Design review of a minibinder against a Brevibacterium DUF306 protein

A methionine on a strand of the target, a DUF306 domain-containing protein from Brevibacterium, meets side chains from both the first and second helices of a 90-residue minibinder. All structures and binding effects described here are computed predictions, and none is an experimental result.

Target sequence: MTQEIIGRWAAEENERAFLEFSEDGSLRGSDGANNLVTSWSTEPEGFIIKSAMMTLMAAPGMLTWVPKARRVEPDGDRLQLFDAAGNHLGDLHRQPPGTTHKLGGR

Starting binder: MSKMLKILDEFRKLGGVVYVKNGEAPDPEKGKVILAPTEDADDNDDQTIDDAISLVSDQIEYSEEEGYSPNYIRALRTAYNFLLKIKAAQ

Predicted starting complex, target first:
């Protein structure tokens, strides 16, 4: 169901890189250096992310694969990210409520 | 043209920098802020000017927390003001 992906999912490599799915279909996130905004929807092929608007700057530790995500698959506390061609990009992990929200995307 | 691309086009007309092709990311220490669509940007008709404003506002807050250069933060505030002008014109 759509509630399965609601919330924030962060990378183990850099917790400032994240995607945050909202119930209204909005999506915000970061590659660890640049914020992005877009929308998501539930489609027959799964949870789909549209192209995003983002800021651009280079910084150490940025995860350039995060903004390439176009489809995601949740598996418990793991979220698998795939690009438009279906290649696996990497994984994010669910952040529990009350986890630190101060940076990148809070 | 999608809503997202129309916003970026208006931003460019006001003097903002928009990056739409592959290349190296600009150096933020040069005091320029780049907004960019990700690939396949014509598929997004859900983006609003308020989303763009929030994007830049969040980047300002993040940049201040991280201690990024004053020139970069000033450029972000200029970008924010361009987006406010676009909103006012709608």
């Amino acid at each position: 169901m759509t509630q399965e992906i609601i919330g924030r999912w962060a990378a183990e490599e850099n917790e400032r890189a994240f995607l945050e799915f909202s119930e209204d279909g909005s999506l915000r996130g970061s590659d660890g250096a640049n914020n992005l905004v877009t929308s998501w929807s539930t489609e027959p092929e799964g949870f789909i992310i549209k192209s995003a608007m983002m800021t651009l700057m280079a910084a150490p530790g940025m995860l350039t694969w995060v903004p390439k995500a176009r489809r995601v698959e949740p598996d418990g506390d793991r979220l698998q990210l795939f690009d438009a061609a279906g290649n696996h990009l990497g994984d994010l992990h669910r952040q529990p409520p009350g986890t630190t929200h101060k940076l990148g995307g809070r | 043209m999608s809503k997202m691309l129309k916003i970026l086009d208006e931003f460019r007309k006001l003097g903002g920098v928009v990056y739409v092709k592959n290349g190296e990311a600009p150096d933020p220490e040069k005091g320029k802020v780049i907004l960019a669509p990700t690939e396949d940007a014509d598929d997004n008709d859900d983006q609003t000017i308020d989303d763009a404003i929030s994007l830049v506002s969040d980047q300002i807050e993040y940049s201040e927390e991280e201690g990024y250069s004053p020139n970069y933060i000033r450029a972000l505030r200029t970008a924010y003001n361009f987006l406010l002008k676009i909103k006012a014109a709608q």

That methionine is target Met53, and in the starting design it touches binder Met4, Ile7, Leu8, Ala52 and Leu55. Alongside, the backbone of binder Ile34, Ala36 and Thr38 pairs with that of target Leu56, Met54 and Ala52. An acidic binder loop faces target Lys50, Ser51 and Arg70, while binder Tyr68 and Tyr72 rest against target Met57. Every edit is made in the binder, and each mutant is built on and compared with the running best, initially the starting design.

The first mutant has asparagine in place of Tyr62 and tryptophan in place of Tyr68. Tyr62 hydrogen-bonds to the backbone of target Gly32 and lies against target Ala33 and Leu103, while Tyr68 touches target Met57. Predicted binding is about the same, and neither edit is kept. Asn62 only grazes the target, whereas Trp68 covers target Met57 and Ala59, and binder Pro26 gains a backbone hydrogen bond with target Ala58. Both edits may be neutral, or a loss and a gain may cancel.

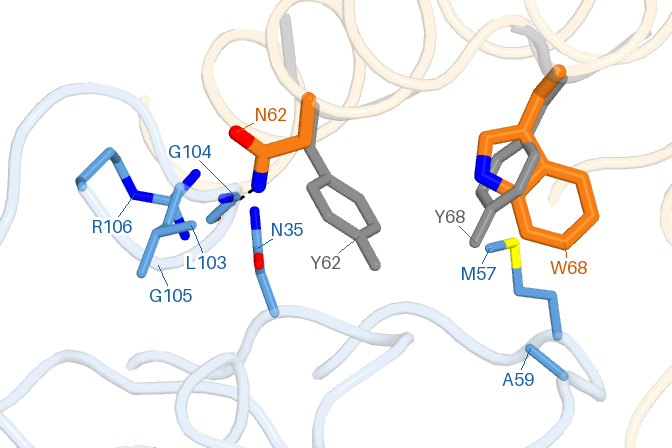
Asparagine in place of Tyr62 and tryptophan in place of Tyr68, with old side chains gray, new ones orange and target residues, including Asn35, Met57, Ala59 and Leu103, blue. Throughout, dashed lines are the polar contacts of just the one model drawn; only those that persist from model to model count as bonds in the text.

The next mutant combines leucine in place of Ile7 with lysine in place of Leu55. Ile7, in the first helix, touches target Met53, and Leu55, in the second, sits on target Asn35, Leu36, Val37, Met53 and Met54. This mutant is expected to be a far weaker binder and is dropped. It cannot be placed reliably on the target, so its contacts are unknown. Burying a charged lysine in a largely nonpolar patch is the likeliest cause, although the edits are not tested separately.

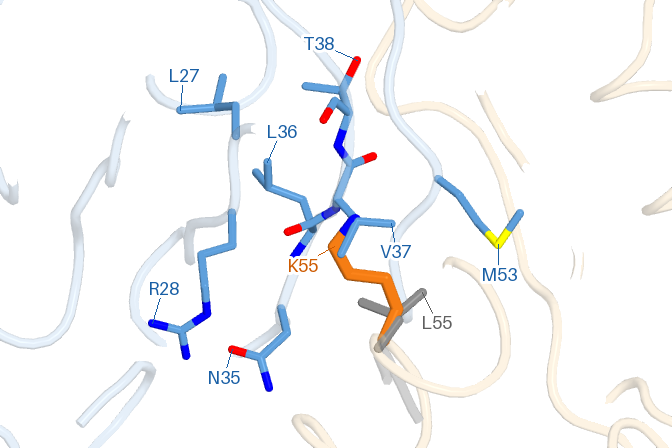
Lysine in place of Leu55, with the mutant overlaid on the earlier pose near target Asn35, Leu36, Val37 and Met53.

Leucine in place of Gly23 alters a loop position that has no lasting contact with the target. The edit is predicted to improve binding and enters the running best. Leu23 makes no lasting contact either. Elsewhere, binder Leu55 gains contact with target Thr55, and binder Gln47 leaves target Val37. Leucine might restrict a flexible loop, but the contacts do not explain the gain.

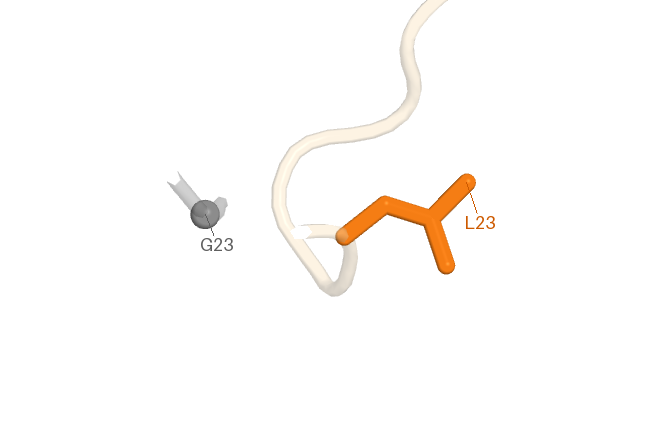
Leucine in place of Gly23, with the old binder overlaid on the new pose and no target residue near enough to draw.

In the third helix, isoleucine in place of Tyr72 replaces a ring that leans on target Met57. The edit is predicted to impair binding severely, so tyrosine stays. Ile72 hardly reaches the methionine, and binder Gln59 picks up contact with it while losing a hydrogen bond to target Asn35. Aromatic rings pack well against methionine, and a shorter, branched side chain probably cannot supply the same surface.

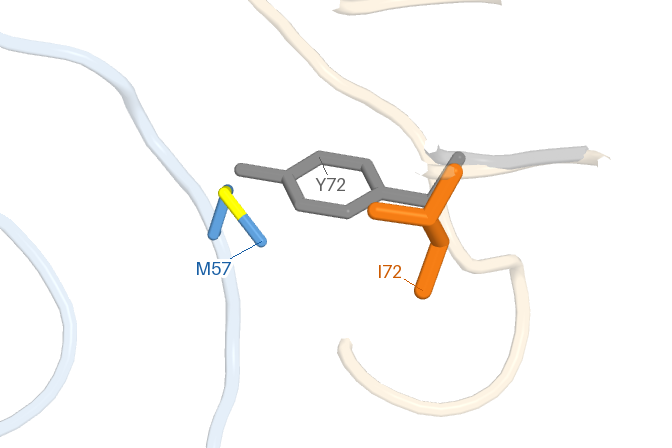
Isoleucine in place of Tyr72 beside target Met57, with the old binder overlaid on the new pose.

Proline in place of Leu55 comes together with glutamate in place of Tyr62. Leu55 now spans target Asn35 to Val37 and Met53 to Thr55, and Tyr62 contacts target Gly32, Ala33, Leu103 and Gly104. The mutant is expected to be a weaker binder and is set aside. Pro55 keeps target Asn35 to Val37 but loses the other stretch, and Glu62 trades the ring's contacts for a hydrogen bond to target Asn35. Lost packing and proline's strain on a helix are plausible causes, though the glutamate may contribute.

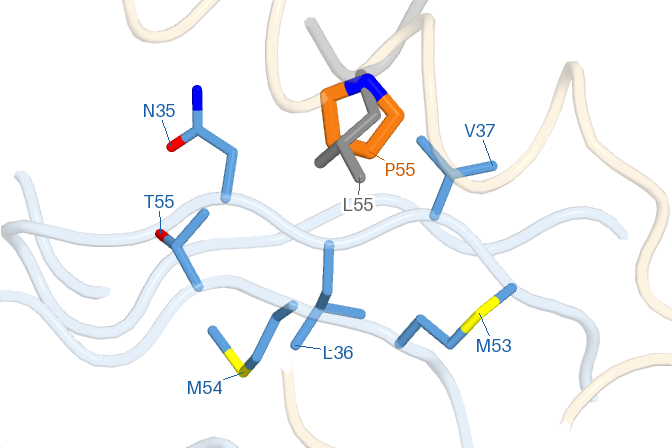
Proline in place of Leu55, with target Asn35, Leu36, Val37, Met53, Met54 and Thr55.

Histidine in place of Met4 changes a first-helix residue lying across target Ser51, Ala52 and Met53. A much weaker binder is expected, and the edit is discarded. His4 finds no stable contact, binder Ile7 leaves target Met53, and hydrogen bonds from the acidic loop to target Ser39 and Arg70 disappear. A flexible, nonpolar methionine seems to fit this surface in a way that a rigid, polar ring cannot.

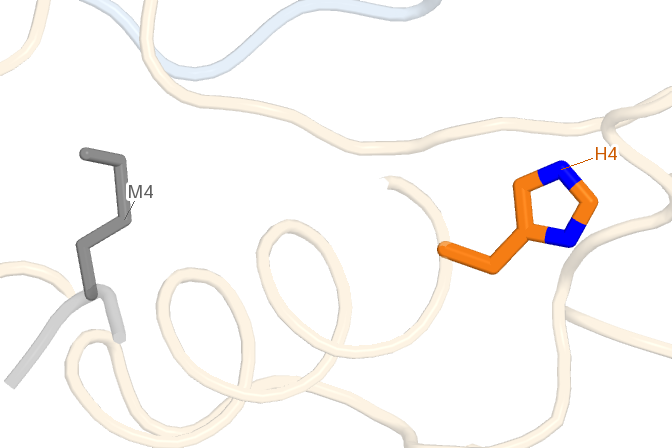
Histidine in place of Met4, with the old binder overlaid on the new pose and no target residue within drawing range.

One helical turn along, asparagine in place of Leu8 replaces another neighbor of target Met53. This is predicted to impair binding, and leucine is retained. Asn8 has no consistent contact, binder Met4 loses target Ser51 and Ala52, and binder Ile7 loses target Met53. The small polar amide probably loosens the nonpolar cluster that holds the first helix against the target.

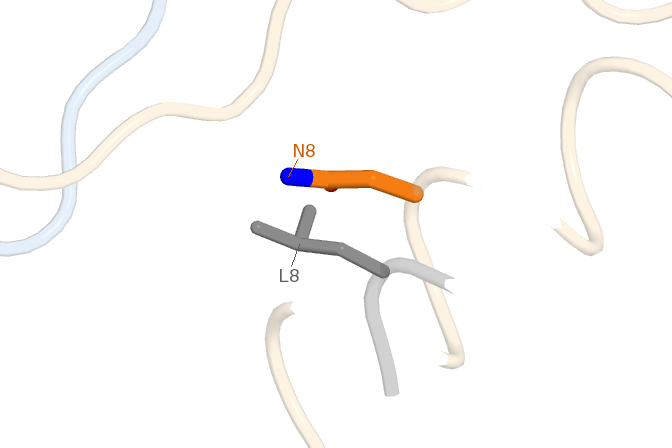
Asparagine in place of Leu8, with the old binder overlaid on the new pose and no target residue close enough to show.

Alanine in place of Gln47 shortens a loop residue that touches target Met53 in the running best. The mutant is expected to be a stronger binder, so Ala47 is carried forward with Leu23. Alanine only brushes the methionine, while binder Glu39 exchanges a backbone hydrogen bond to target Arg70 for packing and a salt bridge. Removing a polar group beside the methionine may help, or the loop may settle more comfortably. Some packing by binder Ile7 and Leu55 is lost too, so the cause is uncertain.

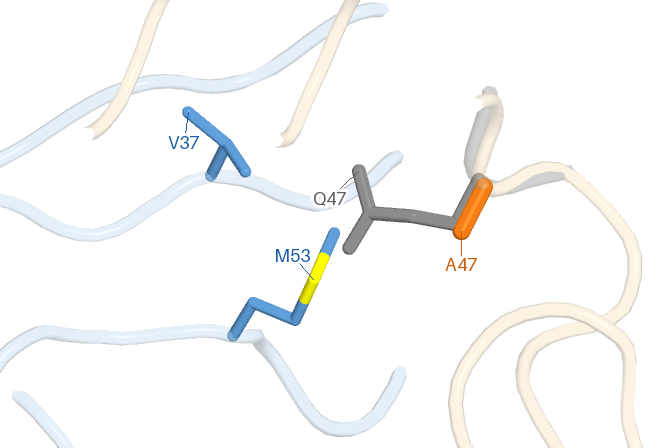
Alanine in place of Gln47, near target Val37 and Met53.

Leucine in place of Pro28 changes a loop residue with no persistent target contact in the running best. Predicted binding hardly moves, and proline stays. Leu28 does reach target Leu56 and Met57, so added nonpolar contact need not bring a gain. Losing proline's rigidity may offset the new packing.

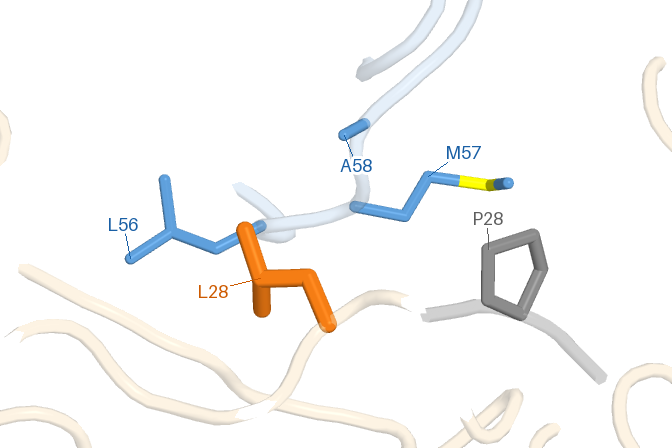
Leucine in place of Pro28 near target Leu56, Met57 and Ala58, with the old binder overlaid on the new pose.

Another mutant pairs isoleucine in place of Thr38 with glutamate in place of Asp58. Besides its backbone pairing, binder Thr38 hydrogen-bonds through its side chain to the backbone of target Ala52 and touches target Ala52, Met54 and Pro67. Asp58 rests against target Arg106. Together the edits are predicted to impair binding, and both are dropped. Ile38 keeps the pairing and packing and adds a backbone hydrogen bond to target Arg70, but has no hydroxyl to offer. Glu58 forms a salt bridge with target Arg28 and a backbone hydrogen bond to target Asn35. The missing hydroxyl may outweigh these additions, though neither edit is isolated.

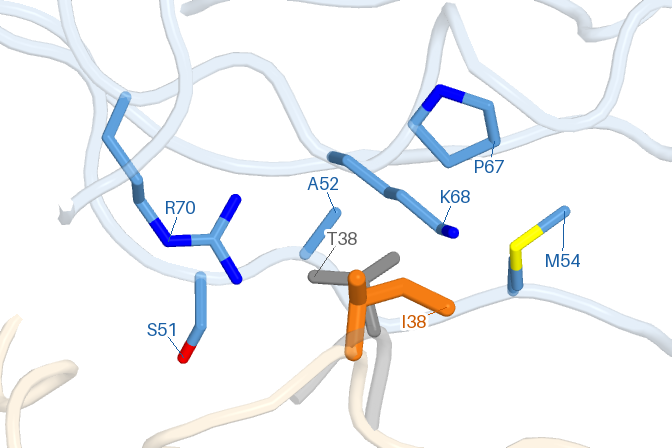
Isoleucine in place of binder Thr38, with target Ser51, Ala52, Met54, Pro67 and Arg70.

Serine in place of Asp43 edits the acidic loop, where the aspartate touches target Lys50, hydrogen-bonds to target Ser51 and forms a salt bridge with target Arg70. The result is expected to be a weaker binder and is not kept. Ser43 scarcely reaches target Lys50 and Ser51, and binder Glu39 also loses its salt bridge to the arginine, although binder Thr38 gains hydrogen bonds. Removing a negative charge near the target's lysine and arginine is a likely cost.

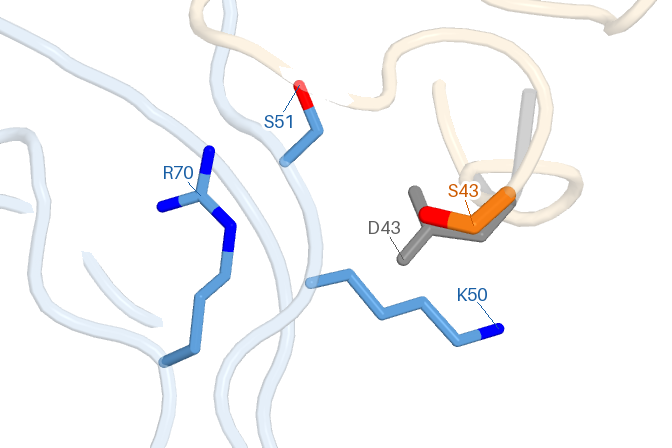
Serine in place of Asp43, beside target Lys50, Ser51 and Arg70.

Phenylalanine in place of Tyr62 removes the hydroxyl from a residue that now touches target Arg16 and Ala33 and hydrogen-bonds to the backbone of target Gly32. Binding is predicted to stay much the same, and the running best stands. Phe62 lies on target Ala33 and Leu103, and binder Glu65 gains a salt bridge with target Lys102. The tyrosine's hydrogen bond appears dispensable, in line with the earlier mutant containing Asn62.

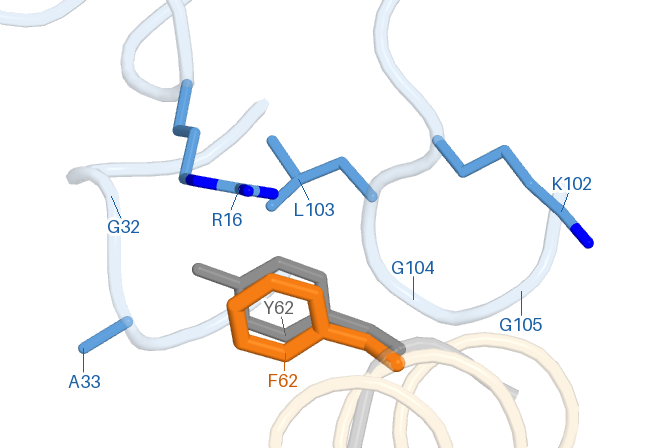
Phenylalanine in place of Tyr62, with target Arg16, Gly32, Ala33, Lys102 and Leu103.

Methionine in place of Ala41 enlarges a loop residue whose backbone hydrogen-bonds to target Ser51. No clear change in binding is predicted, and alanine remains. Met41 only skims that serine. Binder Thr38 gains a hydrogen bond to target Arg70 as binder Asp43 loses its salt bridge there. The longer side chain apparently finds no nonpolar surface to use.

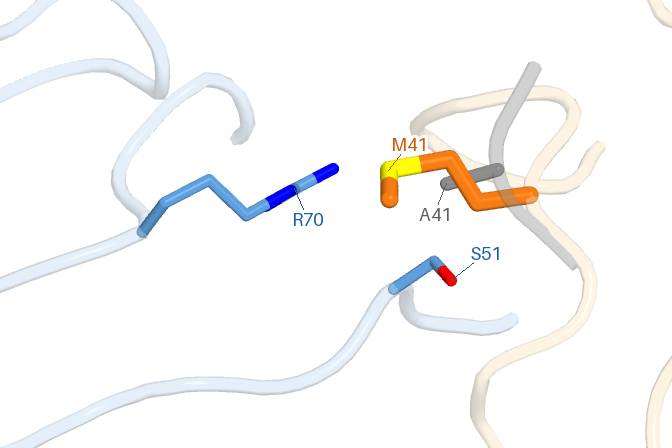
Methionine in place of Ala41, near target Ser51 and Arg70.

Tyrosine in place of Glu61 changes a second-helix residue in glancing contact with target Gly104 and Gly105. The mutant is expected to bind about as well as the running best and is not adopted. Tyr61 settles against target Gly105, but a glycine near the end of the chain probably offers a ring little to grip.

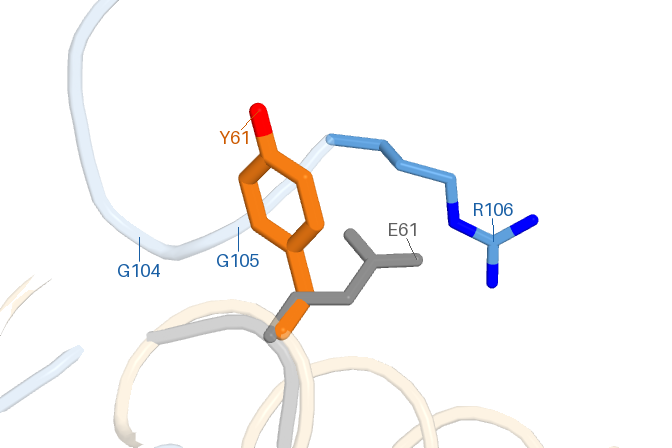
Tyrosine in place of Glu61, with target Gly104, Gly105 and Arg106.

Glutamate in place of Asp43 lengthens the acidic side chain that engages target Lys50, Ser51 and Arg70. Predicted binding is essentially unchanged, so aspartate stays. Glu43 makes only marginal contact with target Lys50, and binder Thr38 gains hydrogen bonds to target Ser51 and Arg70, as it does in the serine mutant. Both replacements give up the aspartate's close contacts, yet only serine is predicted to impair binding. This suggests that negative charge matters more here than exact geometry.

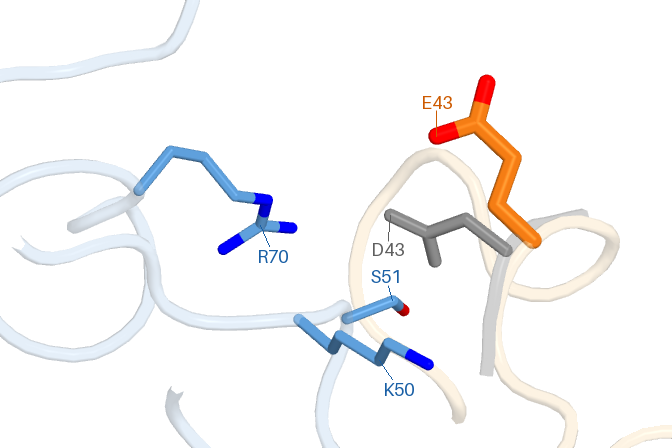
Glutamate in place of Asp43, beside target Lys50, Ser51 and Arg70.

Proline in place of Ala25 is combined with glutamate in place of Ser57. Ala25 sits in a loop against target Met57 and Ala58, while binder Ser57, in the second helix, has no regular target contact. The pair is predicted to improve binding, and both edits join the running best. Pro25 extends the packing to target Leu56, and binder Glu57 remains outside the interface. Binder Glu39 returns from a salt bridge to a backbone hydrogen bond with target Arg70. Proline may stiffen the loop while adding nonpolar surface, and glutamate may stabilize the helix, but the credit cannot be divided.

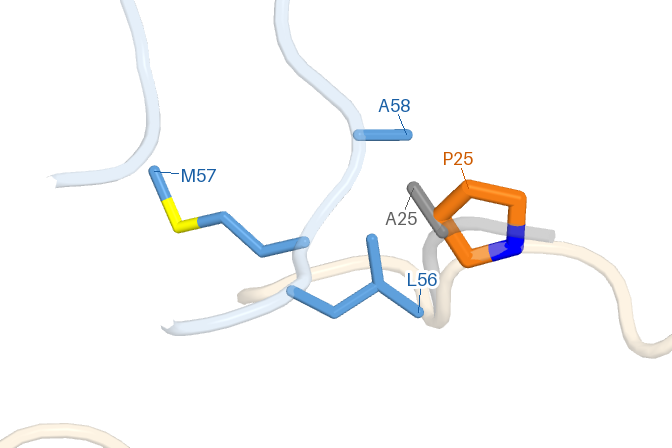
Proline in place of Ala25, with target Leu56, Met57 and Ala58.

Proline in place of Asn22 changes a nearby loop residue that makes no sustained contact with the target. This mutant is expected to be a weaker binder, and asparagine is kept. Pro22 also stays off the target, so contacts give no explanation. The loop may need a backbone shape that asparagine allows and proline does not.

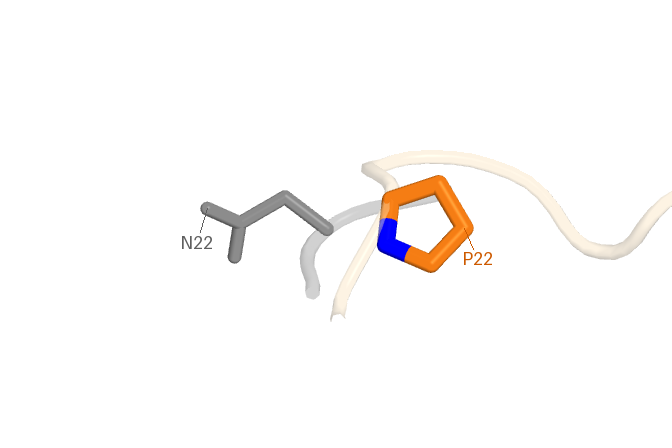
Proline in place of Asn22, with no target residue near enough to draw.

The best design overall carries leucine in place of Gly23, proline in place of Ala25, alanine in place of Gln47 and glutamate in place of Ser57. It is expected to be a far stronger binder than the starting design, and its interface is predicted with confidence.

Final binder: MSKMLKILDEFRKLGGVVYVKNLEPPDPEKGKVILAPTEDADDNDDATIDDAISLVEDQIEYSEEEGYSPNYIRALRTAYNFLLKIKAAQ

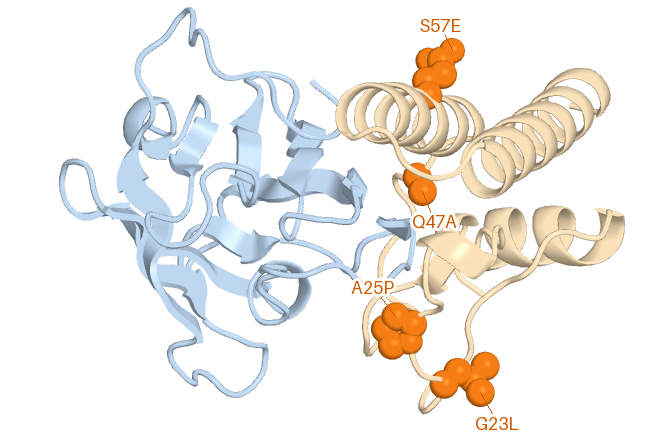
The whole final complex, with the target pale blue, the binder pale orange and the side chains that differ from the start as orange spheres.

For this target, the predictions favor nonpolar side chains around target Met53, supplied by binder Met4, Leu8 and Leu55, with a small alanine at binder position 47. At target Met57 they favor the aromatic ring of binder Tyr72. The best design also retains the backbone pairing along target Ala52 to Leu56 and the hydrogen bonds of binder Gln59 to target Ala33, Asn35 and Thr55, although no mutant tests these directly. Near target Lys50 and Arg70, the predictions favor an acidic residue at binder position 43 and, less certainly, threonine at binder position 38. Binder positions 28, 41, 61 and 62 tolerate some change without a predicted gain, whereas binder Leu23 and the pairing of Pro25 with Glu57 are favored. The predictions argue against polar replacements at binder positions 4 and 8, isoleucine at 72, loss of the charge at 43, proline at 22 and, judging from paired edits only, lysine or proline at 55.